Side-chain changes in a minibinder against an Acuticoccus DUF952 protein

A tryptophan on a loop was the most distinctive residue of the site on the target, a DUF952 domain-containing protein from Acuticoccus. The site also included a helix and a largely hydrophobic stretch of sheet. All structures and binding effects described here were computed, and experiments might show otherwise.

Target sequence: MYKLLRPTELATFVTKWTFEGSEDDVRDGFIHLSTEGQMSGTLEKHFSRDSNIFALDCSLLIGTAKLVWEPSRGGQLFPHLYRPLQMSDVRAIIPLPGKIWPVAI

Starting binder, 89 residues: GEDEEKRISYFRIRMDFDDDGDYVVILVAFFHRDDEELRERGEFRFKSKREARELLQALVEVLILFAENKVDFAEVLRRLMRKFARRLR

Structure prediction before any mutation:
């Protein structure tokens, strides 16, 4: 389970130790997460113009009360976090080298 | 980069901030030699959340600069290791 962040978002998150959400997250009222299987689609749809993305391992959230699985507008279930993400929720920070996640897969 | 320190392709940062009152940051560096991916890791253990936060902030800055090809990774990492090694030993 992952949160995908742009470099500026990651820098801010590490500085503040809490993450209130990207623009879309704030608009929607929850933090959008992706499973490993959903990451390619998320990268293609929302990060296609970004070349330096970081994947944050948020697997510690699995089974917690504020993590809810909900259909998005495409009907597929996505994990949604109904609180700010804390740095203590993050197991790892993983750069995606090659300028994009392997979106072509 | 230089040939003797070449092949560090990237690194990732792991954290464990719920280890019996300790704050652990783990750096995992990946590099290629002769078409083989190798990795080395170092562990930094702190009693203070502030110190772990300072190291994480510094590592994230290096990670971002490295992704943008704006830093000599080996030199910046050596400087960070010297700074934090004296506090860890």
């Amino acid at each position: 389970m992952y949160k995908l962040l742009r470099p500026t978002e990651l820098a801010t998150f590490v500085t503040k130790w809490t993450f209130e959400g990207s623009e879309d997250d704030v608009r929607d009222g929850f933090i959008h997460l992706s499973t490993e299987g959903q990451m390619s689609g998320t990268l293609e749809k929302h990060f296609s113009r970004d070349s330096n993305i970081f994947a944050l391992d948020c697997s510690l959230l699995i089974g917690t009360a504020k993590l809810v699985w909900e259909p998005s507008r495409g009907g597929q279930l996505f994990p949604h976090l109904y609180r700010p993400l804390q740095m203590s929720d993050v197991r790892a920070i993983i750069p995606l080298p090659g300028k994009i996640w392997p979106v072509a897969i | 980069g230089e040939d003797e320190e070449k092949r560090i392709s990237y690194f990732r940062i792991r954290m464990d901030f719920d280890d019996d009152g300790d704050y652990v940051v783990i750096l995992v560096a990946f590099f290629h030699r002769d078409d083989e991916e190798l990795r080395e890791r170092g562990e930094f253990r702190f009693k203070s959340k502030r110190e772990a936060r300072e190291l994480l902030q510094a590592l994230v800055e290096v990670l971002i600069l490295f992704a943008e090809n704006k830093v000599d990774f080996a030199e910046v990492l050596r400087r960070l290791m010297r700074k934090f090694a004296r506090r860890l030993r």

The binder's first strand paired with the target backbone at Arg91 and Ile93, while its second helix lay across target residues including Leu10, Val14, Phe54 and the tryptophan, Trp17. Each variant was made from, and compared with, the best design so far, termed the template.

(1) The first change was leucine in place of Met15, a strand residue that lay against target Val90, Ala92 and Ile93. Tighter binding was computed, and the variant became the template. Leucine kept the Val90 and Ile93 contacts and the backbone hydrogen bond to target Arg91. The pose shifted, bringing binder Phe11 against target Pro95 and binder Ile13 against Ile93, so the shorter, branched side chain may have let the strands settle together.

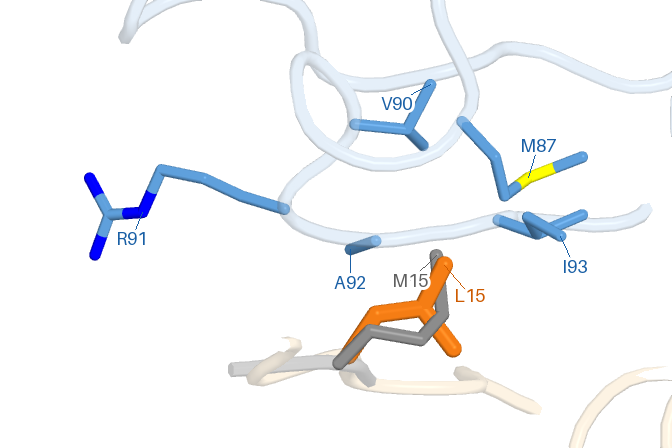
Leucine (orange) in place of Met15 (gray), with target residues including Val90, Arg91 and Ile93 in blue. Only one of the repeated predictions is pictured each time, with dashes for its possible hydrogen bonds; the text counts only contacts that most of the models share.

(2) This variant carried alanine in place of Ser9, a loop residue without lasting target contact, and leucine in place of Phe11, which rested on target Pro95. With both applied, binding was expected to weaken greatly, and the template stood. Ala9 made no contact, Leu11 only grazed Pro95, and binder Ile13 and Leu15 lost their packing against target Ile93, suggesting a loosened strand.

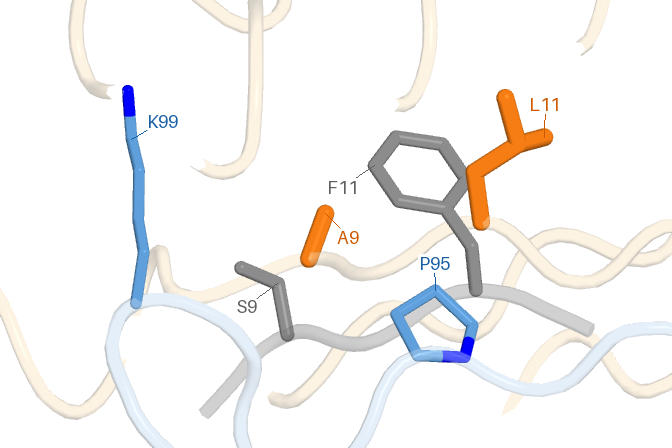
Leucine in place of Phe11 and alanine in place of Ser9, with target Pro95 and Lys99.

(3) Asparagine in place of Ile8, in the first helix and clear of the target, accompanied valine in place of Ala67, which touched target Asn52 from the second helix. The predicted consequence was improved binding, and both were carried forward. Val67 reached target Phe54, Pro95 and Pro97 as well as Asn52, whereas Asn8 stayed clear. Better filling of this hydrophobic patch was the likely reason, although neither change was tested alone.

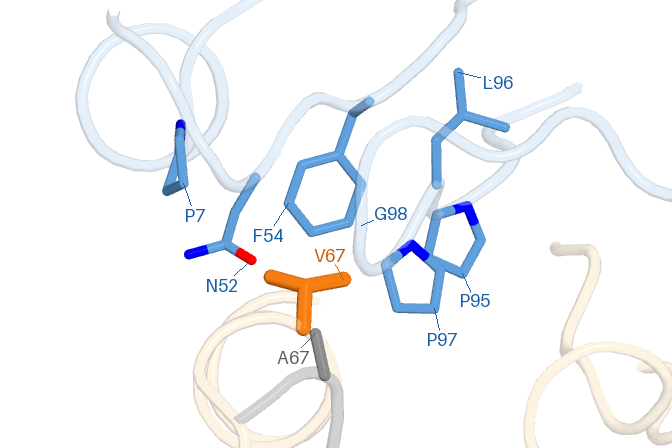
Valine in place of Ala67, with target Asn52, Phe54, Pro95 and Pro97.

(4) Arginine in place of Tyr10, a strand residue then without a steady partner, was paired with alanine in place of Val60, a helix residue touching target Leu10. The pair seemed to diminish modelled affinity sharply and was dropped. Arg10 found no partner, while Ala60 touched target Leu10 and Val14. Alanine may have buried less hydrophobic surface, but the contacts did not explain so large a loss.

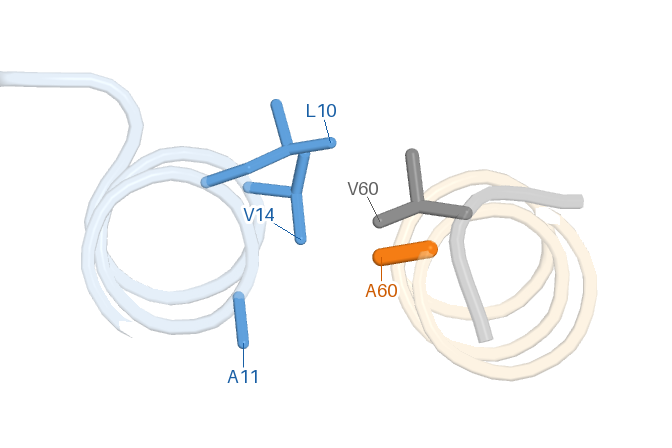
Alanine in place of Val60, with target Leu10, Ala11 and Val14.

(5) Leucine in place of Phe11, which now brushed target Ile93 and Pro95, was combined with alanine in place of Arg12, which lay against target Ile94 and Ile105. If the binder took on both, its engagement was predicted to be severely impaired, so neither was kept. Leu11 skimmed Pro95, and Ala12 retained Ile94 but lost Ile105. The reach of arginine's long side chain may have been missed.

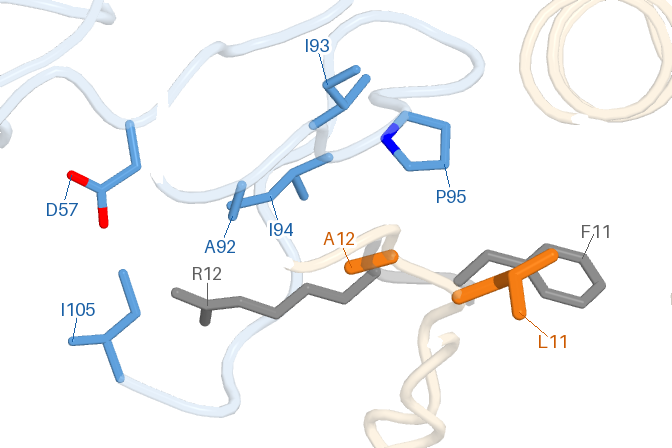
Alanine in place of Arg12 and leucine in place of Phe11, with target Ile94, Pro95 and Ile105.

(6) The next changes were isoleucine in place of Tyr10, which lacked stable contact, and serine in place of Glu68, a helix residue just reaching target Asn52. This variant was predicted to bind far less tightly than the template and was set aside. Ile10 met target Trp101, and Ser68 still grazed Asn52, leaving the loss unexplained by contacts.

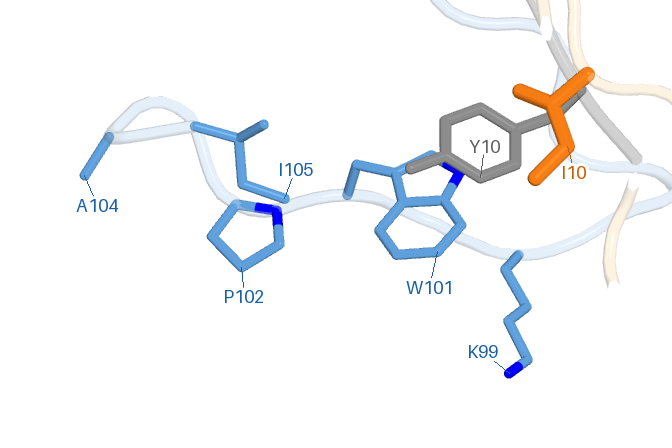
Isoleucine in place of Tyr10, with target Trp101, Pro102 and Ala104.

(7) Arginine in place of the unengaged Tyr10 returned, now with glutamate in place of Arg14, a strand residue lightly touching target Arg91 and Ala92. The calculation gave tighter binding, and both entered the template. Arg10 lay against target Pro102 and hydrogen-bonded to the backbone of target Ala104, while Glu14 kept the light contacts and may have relieved repulsion from Arg91. Since Arg10 had made no contact in variant 4, any benefit from it probably depended on context.

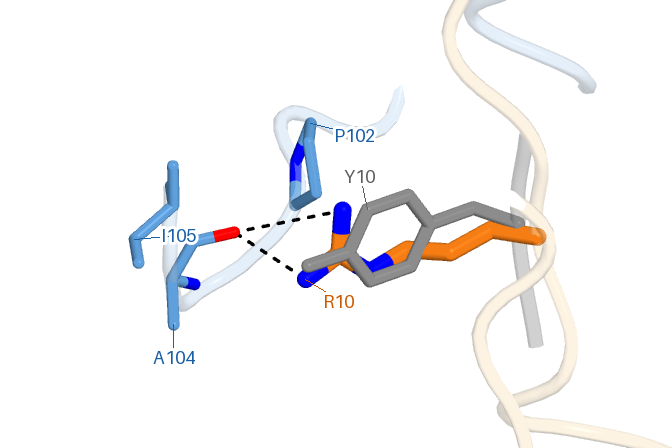
Arginine in place of Tyr10, with target Pro102, Ala104 and Ile105.

(8) Leucine in place of Phe11, which grazed target Pro95, was joined by arginine in place of Val28, a second-strand residue with no steady target contact. When these were applied, binding was expected to weaken, and the template was retained. Leu11 still grazed Pro95, and Arg28 found no partner. Binder Arg10 lost its bond to target Ala104 and binder Arg12 its contact with target Ala92, hinting at a disturbed first strand.

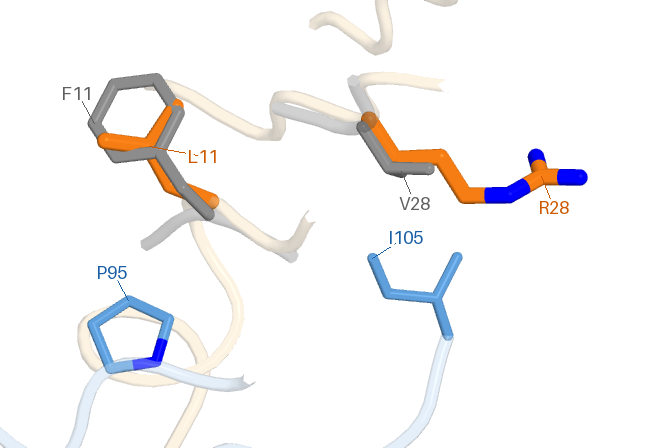
Leucine in place of Phe11 and arginine in place of Val28, with target Pro95 and Ile105.

(9) This variant had arginine in place of Phe11 and glutamine in place of the helix residue Ala52, replacing side chains that brushed target Pro95 and Trp17, respectively. The modelled consequence was much worse binding, and both were discarded. Arg11 stayed marginal to Pro95, Gln52 had no lasting contact, and binder Arg10 lost its hold on target Pro102 and Ala104. Polar groups may have suited these nonpolar surroundings poorly.

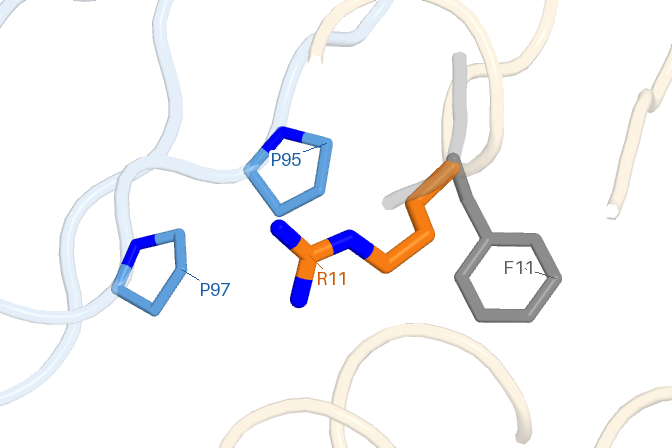
Arginine in place of Phe11, with target Pro95 and Pro97.

(10) Arginine in place of Glu14, which skimmed target Arg91 and Ala92, came with valine in place of Leu15, which sat against target Val90 and Ile93. Together they appeared to reduce computed affinity greatly and were not adopted. Arg14 pressed its positive charge close to Arg91, and Val15 left its predecessor's partners for target Trp17, losing the backbone bond to Arg91. Both repulsion and weakened strand pairing were plausible causes.

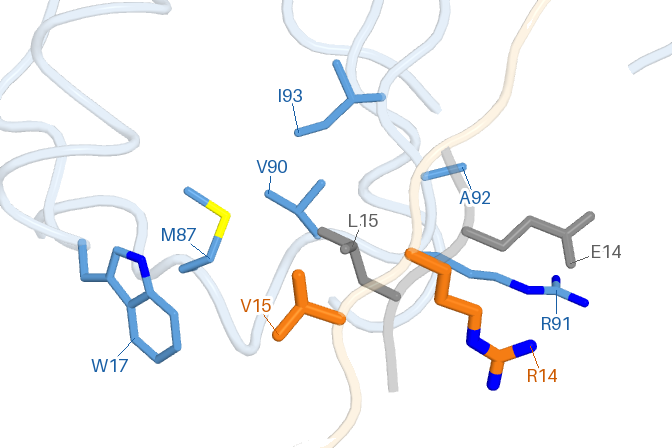
Valine in place of Leu15 and arginine in place of Glu14, with target Trp17, Val90, Arg91 and Ile93.

(11) Leucine in place of Phe11, still at the fringe of target Pro95, was then examined alone. With this change, engagement was predicted to be impaired, and phenylalanine stayed. Leu11 touched Pro95 just as lightly, but binder Arg12 and Ile13 lost packing against target Ala92 and Ile93, respectively. The phenyl ring therefore seemed to help position its neighbours.

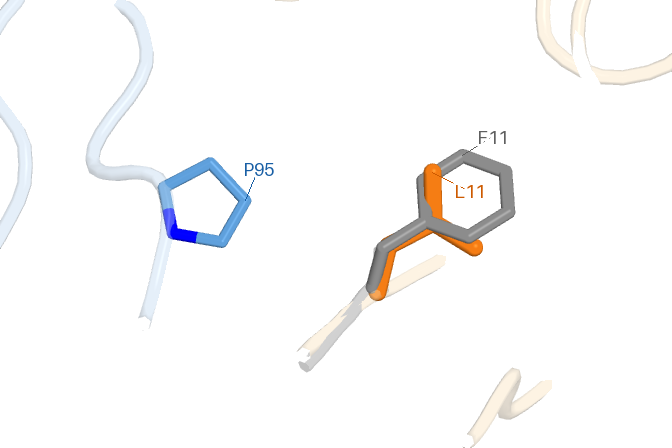
Leucine in place of Phe11, with target Pro95.

(12) Phenylalanine was put in place of Glu68, which made glancing contact with target Pro7 and Asn52. The variant was predicted to bind about as tightly as the template and did not replace it. The ring settled against both residues, but this added packing apparently offered little net benefit.

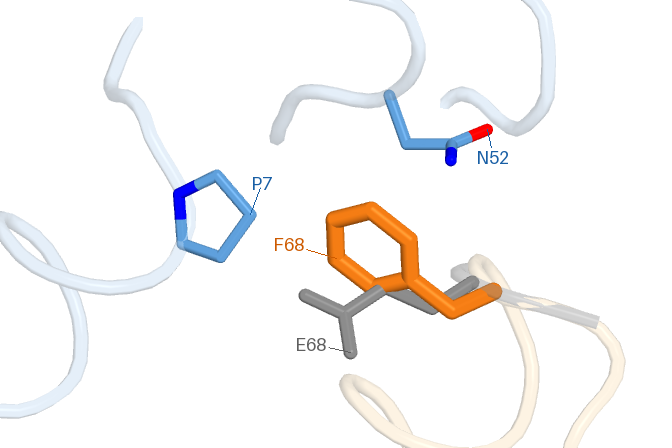
Phenylalanine in place of Glu68, with target Pro7 and Asn52.

(13) Lysine in place of Glu61 reversed the charge of a helix residue without steady target contact. Essentially unaltered binding was computed, and the template stood. Lysine likewise found no partner, which probably explained the tolerance.

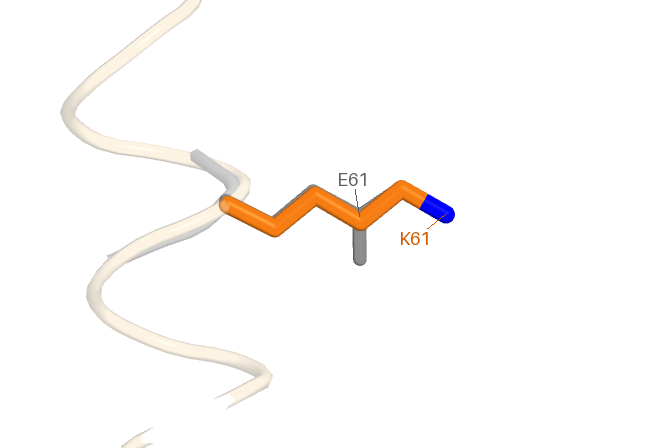
Lysine in place of Glu61, with no target residue near enough to be drawn.

(14) Histidine in place of Phe11 exchanged the ring that grazed target Pro95 for a smaller, more polar one. Once it was applied, binding was expected to weaken greatly, and it was rejected. His11 brushed target Ile93, Ile94 and Pro95. Binder Arg12 gained a salt bridge to target Asp57, but binder Arg10 and Val67 lost hydrogen bonds to target Ala104 and Asn52, again suggesting an organising role for phenylalanine.

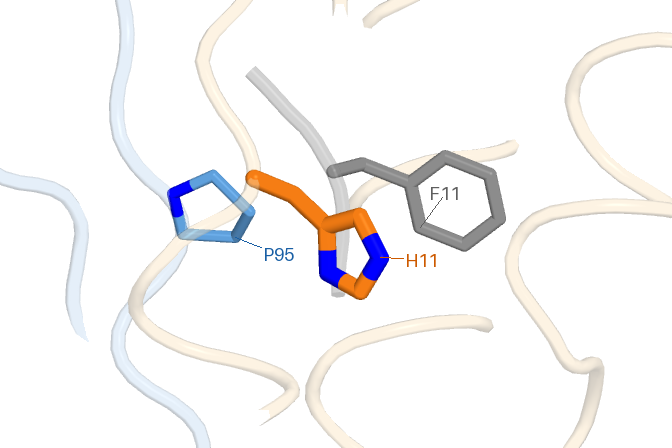
Histidine in place of Phe11, with target Pro95.

(15) Aspartate in place of Glu14, marginal to target Arg91 and Ala92, accompanied methionine in place of Phe17, a strand residue resting on target Trp17, Met87 and Ser88. Predicted binding held roughly level, and the template was unchanged. Asp14 kept the same light contacts, and Met17 retained Trp17 and Met87. Conserving the charge of one and the hydrophobicity of the other may have sufficed.

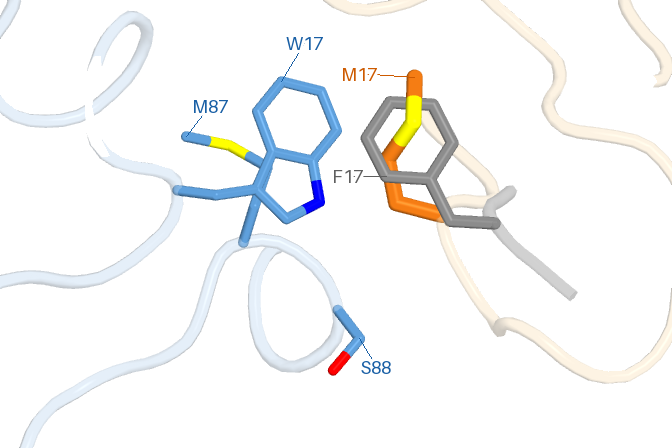
Methionine in place of Phe17, with target Trp17, Met87 and Ser88.

(16) Lysine in place of Ile13, which held target Ile93 through packing and backbone hydrogen bonding, was combined with glutamine in place of Glu14, which skimmed target Arg91 and Ala92. The changes seemed to diminish predicted affinity severely and were dropped. The binder could not be placed reliably, so no new contacts could be assigned. A charge beside hydrophobic Ile93 was one possible cause.

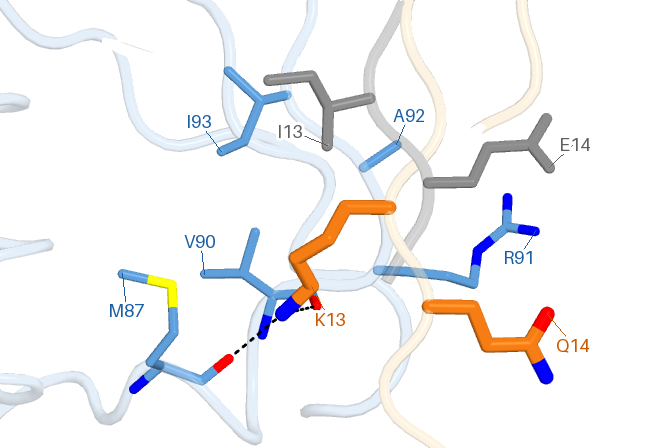
Lysine in place of Ile13 and glutamine in place of Glu14, with target Arg91, Ala92 and Ile93.

The best design overall was variant 7, which differed from the start by Asn8, Arg10, Glu14, Leu15 and Val67. It was predicted to bind far better than the starting binder, with a confidently modelled interface.

Final binder: GEDEEKRNSRFRIELDFDDDGDYVVILVAFFHRDDEELRERGEFRFKSKREARELLQALVEVLILFVENKVDFAEVLRRLMRKFARRLR

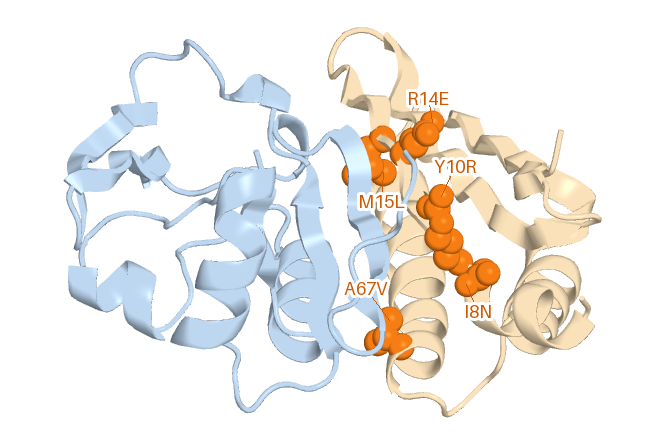
The final complex, with the target pale blue, the binder pale orange and side chains differing from the start as orange spheres.

The predictions favoured a binder strand paired with target Arg91 and Ile93 and bearing hydrophobic Ile13 and Leu15. On that strand they preferred phenylalanine at position 11 despite its scant contact, arginines at 10 and 12 reaching the target's terminal loop, an acidic residue at 14 near target Arg91, and a large nonpolar residue at 17 against target Trp17. On the binder's helix, nonpolar Leu56, Val60, Leu63, Ile64 and Val67 covered the surface formed by target Leu10, Val14, Phe54 and nearby prolines, while position 61 tolerated lysine and 68 phenylalanine. The predictions argued against leucine or histidine at binder position 11. On the less certain evidence of paired changes, they also disfavoured positive charge at 11, 13 or 14, valine at 15, and alanine at 12 or 60.